# A Minibinder Against a Halobellus Cupin

Our starting design is a minibinder with three helices, set against a cupin domain-containing protein from Halobellus. The structures and binding changes we'll look at all come from computation, and none was measured.

Here is the target: MAETDSTPRIRRASEIAYESVELAEGLQKGVLLGDEQGTPNFNMRRFLLEPGARVPRHTNEVEHEQFVVEGEYEVGIGEETHTVSAGDSLLIPAGVEHWYRNDSDQQGSFLCVVPKDEDQITVRE

And here is the starting binder: NNMSPSEEKRYQEKKAFGQEVLAKAKILAKKEGITGAEAFKKVAKQEGDYSDEEILEWMSILLQTMR

Backbone model:
Amino acid sequence: MAETDSTPRIRRASEIAYESVELAEGLQKGVLLGDEQGTPNFNMRRFLLEPGARVPRHTNEVEHEQFVVEGEYEVGIGEETHTVSAGDSLLIPAGVEHWYRNDSDQQGSFLCVVPKDEDQITVRE
Amino acid sequence: NNMSPSEEKRYQEKKAFGQEVLAKAKILAKKEGITGAEAFKKVAKQEGDYSDEEILEWMSILLQTMR
């Protein structure tokens, strides 16, 4: 099968390997649907924010569409700080600074869908 | 993906150095009660005569795995 062709697929929750993200203490990343599944347009990831998690302020070159799966935590978007909780949807446009903080004692998590366009993360402070 | 072999080697060298700084930063962050990113900058400035731009570049390389 050609690399750009996709085969229908279901991935079970237990198949997802979560890995820590360097520099982003308390953040774990699981790729739900991405290159290994041959997705042509988007990567779907789920992020876990452990209690006390901190993701430093950064920008991406691509937009991020997010859906909060569990928990309640803080997100900085541009100059605003928001508390988000399960069921909320977020748009983080390309180039917009953002960060995450989970000060609760419960794990938070969100789905994050990004286009496959080239991306670079730039730490801003 | 589009890097030459020599560019890839330099990238991996920067990443490896950044990982060494990060290991020390994790210890400092716990000791001082500061964030890992704050500790990274502090350790990097203690380790050498590095510019802010270089330090942010290492931090950006480390955070790329979030993509």

The binder's third helix and tail make most of the contacts. Its Leu63 rests against the target's His58, Ile121 and Val123, and its Met66 nestles among the target's Val21, Leu27, Phe47, Val55, His58 and Ile121. The first two helices reach the target's loop at Glu22 and Leu23.

Each trial mutates the best binder so far, which we'll call the parent sequence.

## Around the target's Glu22 loop

With Leu22Thr + Gly36Val, predicted binding stays put. The smaller Thr22 leaves the target's Glu22 and only brushes its Leu23. Meanwhile Val36, in helix 2, leans on the target's Glu25 and hydrogen-bonds to it through the binder's backbone. Loss and gain may cancel, and we keep the parent sequence.

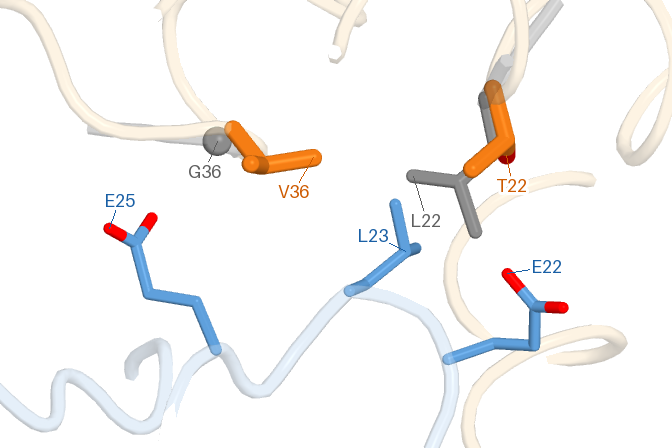
Leu22Thr + Gly36Val near the target's Glu22, Leu23 and Glu25, with old side chains gray, new ones orange and target residues blue. Dashes in these pictures mark polar contacts in a single prediction; the text goes by what most predictions agree on, which may be fewer bonds.

Binding-wise, the Glu47Leu + Thr65Gln variant is essentially unchanged in the model. Position 47, in helix 2, has no lasting target contact either way. Gln65 keeps the backbone hydrogen bond to the target's Lys29, touches its Val21, and bonds to the backbone of its Ser20 and Glu22. These extra contacts bring no net gain, so neither mutation stays.

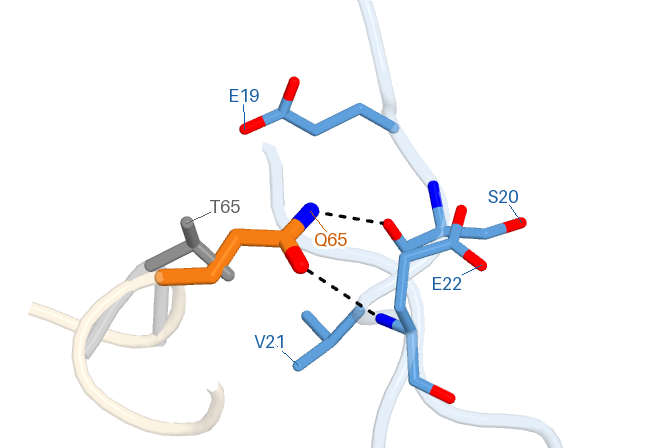
Thr65Gln beside the target's Glu19, Ser20, Val21 and Glu22.

## Helix 3 and its neighbours

The Phe40Gln + Gln64Leu variant, modelled with the target, is seemingly a far weaker binder, with no reliable placement. In the parent sequence, Phe40 covers the target's Leu23 and Gln64 hydrogen-bonds to the backbone of its Ile121. Glutamine offers less nonpolar surface than phenylalanine, and leucine's side chain cannot hydrogen-bond, so either mutation could be responsible.

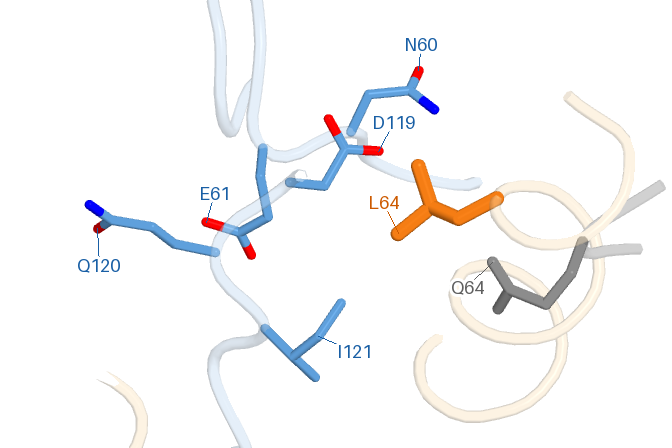
Gln64Leu with the target's Asn60, Glu61, Asp119, Gln120 and Ile121.

Here's what Lys15Glu + Leu62Met does: it sharply lowers predicted affinity, leaving the binder's position uncertain. Lys15, in helix 1, grazes the target's Glu22 in the parent sequence, and Leu62 lies against that same residue. A new negative charge might repel it, or flexible methionine might fit poorly. We can't separate the two.

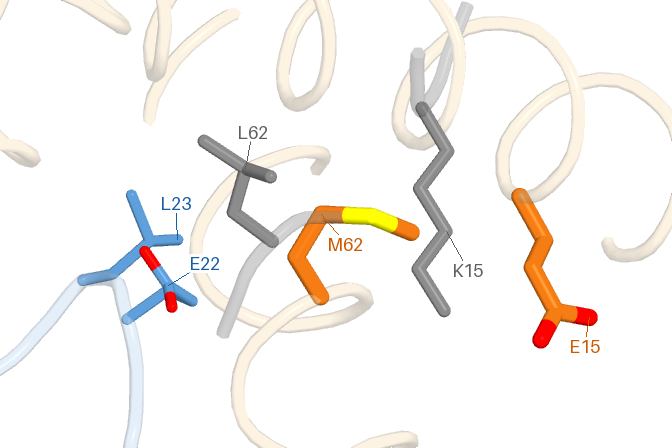
Lys15Glu + Leu62Met near the target's Glu22 and Leu23.

The Gln64Asn form is predicted to grip the target less tightly. Asparagine still touches the target's Ile121 and bonds to its backbone, though the binder's Thr35 loses the target's Arg54. The contacts don't settle the cause; perhaps the shorter side chain makes that bond with poorer geometry.

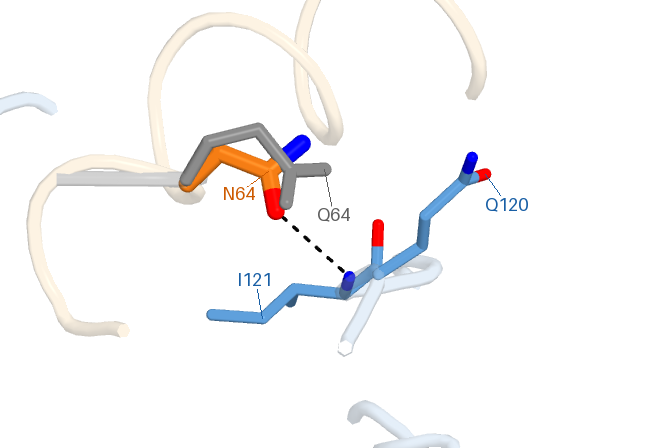
Gln64Asn beside the target's Gln120 and Ile121.

What happens with Leu62Arg is that computed binding goes down steeply, and no trustworthy complex emerges. You might expect arginine to suit the target's acidic Glu22. But leucine may be supplying a close nonpolar fit there, which a long, charged side chain cannot reproduce.

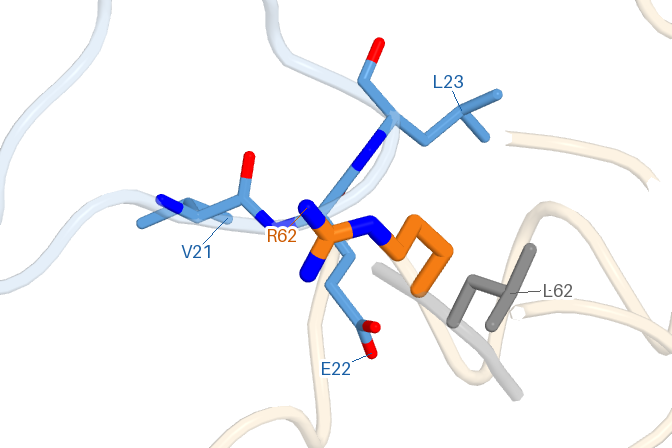
Leu62Arg, laid onto the parent sequence's pose, with the target's Val21, Glu22 and Leu23.

For Met59Gln + Thr65Ser, predicted binding is about the same. Gln59 takes over methionine's contacts with the target's Leu23 and Val123, plausibly through its similar length. Ser65 keeps the bond to the target's Lys29, which uses the binder's backbone. The parent sequence stands.

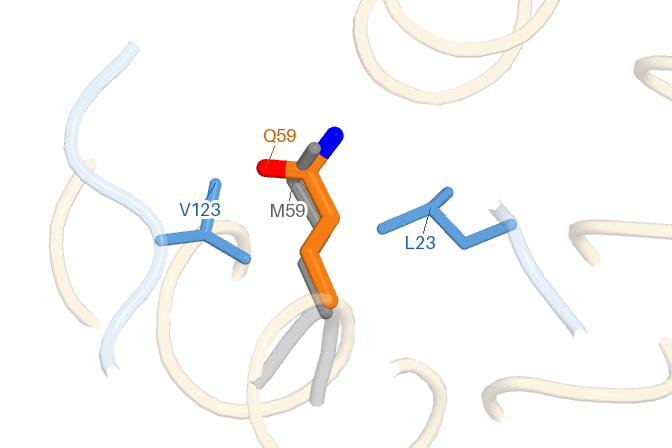
Met59Gln with the target's Leu23 and Val123.

In complex with the target, the Leu62Tyr + Gln64Tyr variant looks a much weaker binder, and the model cannot place it dependably. Two large rings replace the leucine against the target's Glu22 and the glutamine bonded to its Ile121. Crowding is plausible, though we can't assign it to one position.

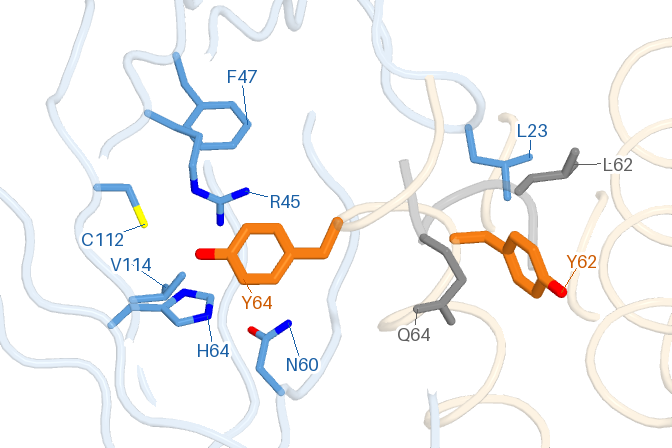
Leu62Tyr + Gln64Tyr with the target's Leu23, Arg45, Phe47, Asn60, His64, Cys112 and Val114.

## The rim near the target's Glu125 and Glu25

Here's what Leu56Arg does: it raises predicted affinity. Leu56, in helix 3, sits against the target's Val123 and Glu125, whereas arginine only skims those two and Arg124. The binder's Thr35 also loses the target's Arg54. Contacts alone don't explain the gain, but a positive charge may suit the acidic Glu125 nearby. This becomes the parent sequence.

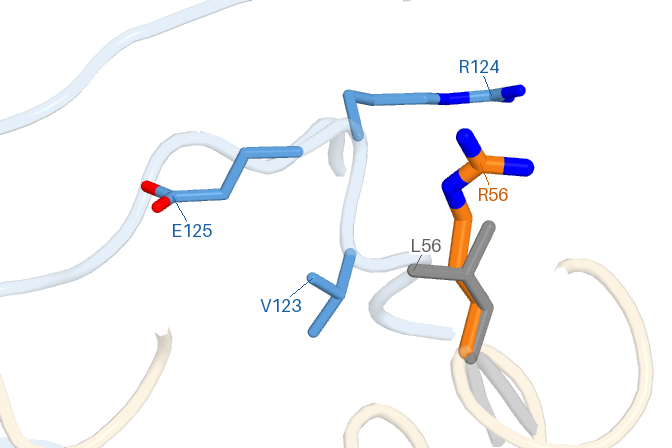
Leu56Arg beside the target's Val123, Arg124 and Glu125.

The Gly36Tyr + Trp58Phe form is expected to hold the target more tightly. Gly36, in this parent sequence, makes a backbone hydrogen bond to the target's Glu25; tyrosine instead lays a broad side chain against it. The binder's Thr35 regains the target's Arg54. Position 58 makes no persistent target contact, but could affect how the binder's helices sit, so the credit belongs to the pair. Both are carried forward.

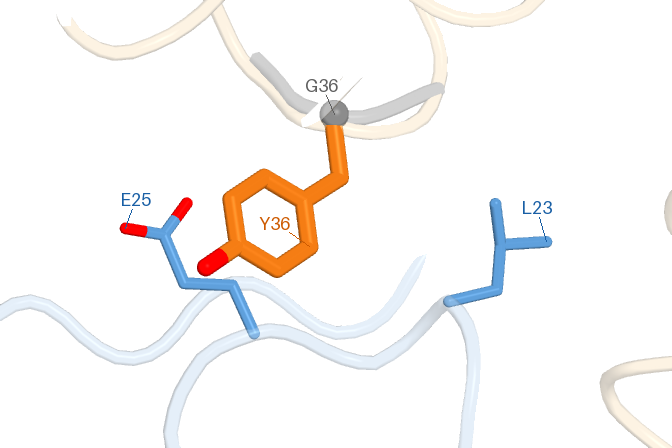
Gly36Tyr near the target's Leu23 and Glu25.

## The middle of helix 3

With Met59Glu + Leu63Tyr, predicted binding drops a long way, and the binder finds no convincing position. Glutamate puts a charge where methionine meets the target's nonpolar Leu23 and Val123. Tyrosine may be too big for leucine's place against the target's His58, Ile121 and Val123. Either could do the damage.

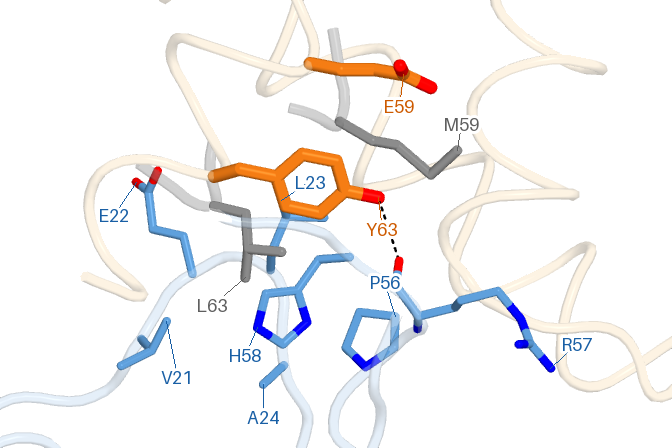
Met59Glu + Leu63Tyr with the target's Val21 through Ala24 and Pro56 through His58.

Binding-wise, the Leu62Ala variant is severely impaired in the model, with no well-defined complex. Alanine removes most of the side chain that meets the target's Glu22. Since both this small residue and arginine fare badly alone, leucine's particular size and nonpolar shape probably matter.

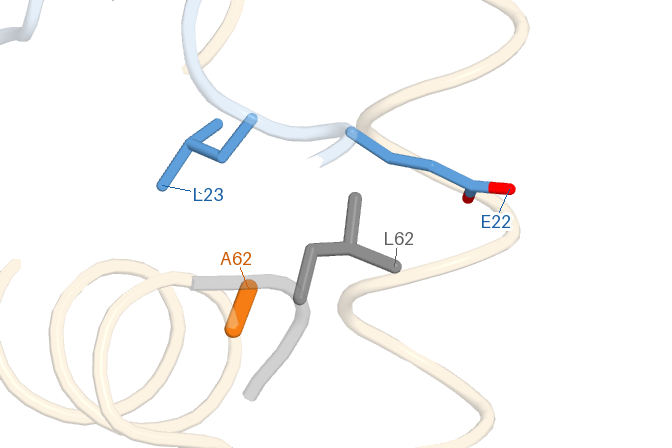
Leu62Ala beside the target's Glu22 and Leu23.

The Ser60Met variant, modelled on the target, appears to bind far more weakly. Serine hydrogen-bonds to the backbone of the target's Val123, while methionine makes no lasting contact. The binder's Lys41 and Arg56 lose the target's Glu125, Arg56 also loses its Arg124, and the binder's Leu63 picks up the target's Leu23, Ala24 and Pro56. That suggests the helix shifts once its small polar anchor is gone.

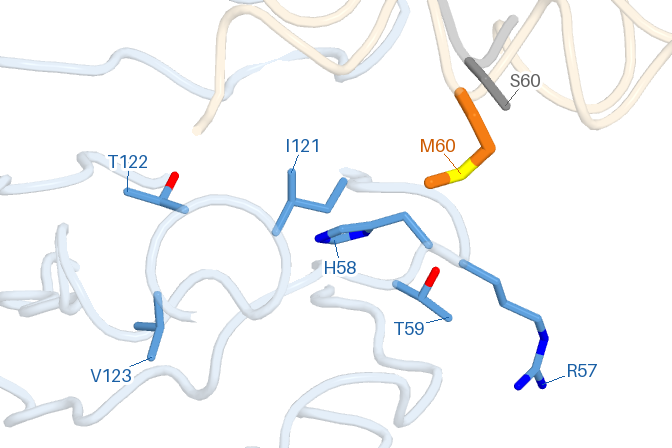
Ser60Met with the target's Arg57 through Thr59 and Ile121 through Val123.

## The tail and the flanking contacts

Here's what Arg67Lys does at the binder's tip: it leaves predicted affinity about level. Lysine preserves the contacts with the target's Lys29, Asp119 and Ile121, although the backbone bond to its Arg45 goes. Either long, basic side chain seems to serve, and we keep arginine.

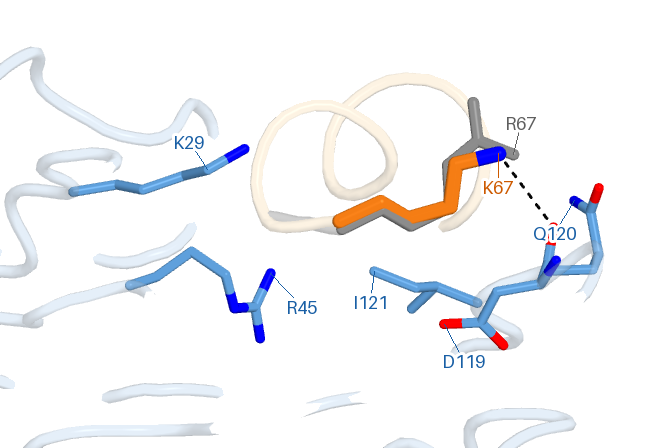
Arg67Lys among the target's Lys29, Arg45, Asp119, Gln120 and Ile121.

The Ser60Gly + Leu62Glu form is predicted to grip far less tightly. Glycine has no hydroxyl to bond with the target's Val123, and Glu62 meets the target's Leu23 instead of Glu22, perhaps repelled by the like charge. The binder's Gln19 loses its bond to that Glu22, and its Leu63 loses the target's His58. A new salt bridge from the binder's Lys26 to the target's Glu22 evidently doesn't compensate.

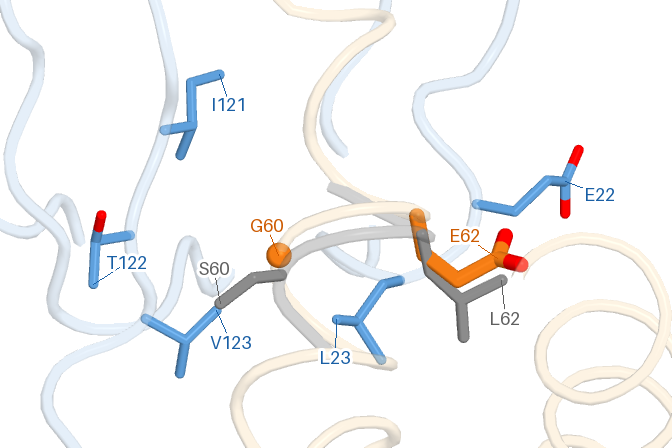
Ser60Gly + Leu62Glu with the target's Glu22, Leu23, Ile121, Thr122 and Val123.

What happens with Ala37Ser is that computed binding holds roughly steady. This helix 2 alanine lightly touches the target's Leu23, Pro56 and Glu125, and serine adds a hydrogen bond to Glu125. Such a bond may gain little over one to water. We keep alanine.

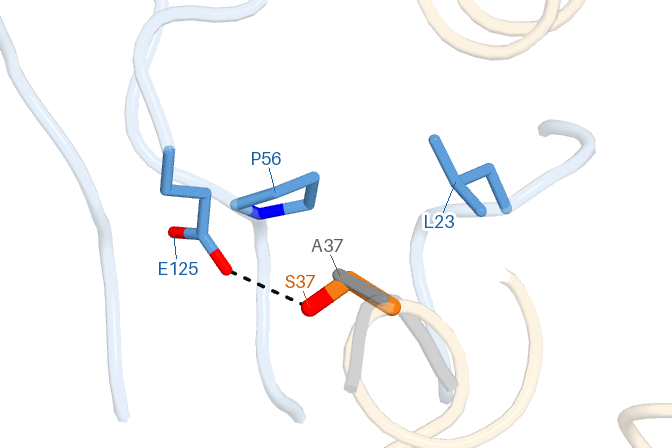
Ala37Ser near the target's Leu23, Pro56 and Glu125.

## What this target wants

The best design carries Gly36Tyr + Leu56Arg + Trp58Phe. It is predicted to bind far better than the start, with a confidently modelled interface.

Here is its sequence: NNMSPSEEKRYQEKKAFGQEVLAKAKILAKKEGITYAEAFKKVAKQEGDYSDEEIREFMSILLQTMR

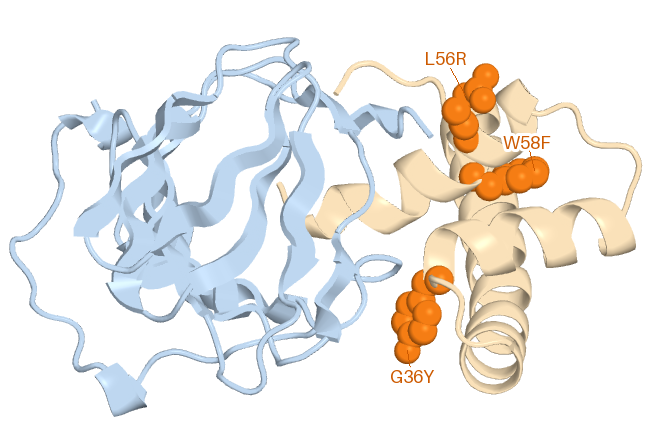
The final complex, with the target pale blue, the binder pale orange and side chains that differ from the start as orange spheres.

The predictions favor a binder whose third helix fits closely: a small hydrogen-bonding serine at 60, leucine at 62, and glutamine at 64 reaching the target's backbone. The binder's Phe40, Leu63 and Met66 supply nonpolar contacts, though the first two are changed only in pairs and Met66 is never tested.

At the rim, the models favor arginine at binder position 56, beside the target's Glu125, and tyrosine at 36, against its Glu25, together with Phe58. There is latitude at binder positions 37 and 65, position 59 accepts glutamine, and 67 accepts either arginine or lysine.

The predictions argue against replacing the binder's Leu62, shortening its Gln64, or trading its Ser60 for a bulky nonpolar residue. They also suggest caution with large rings or acidic side chains along positions 59 to 64.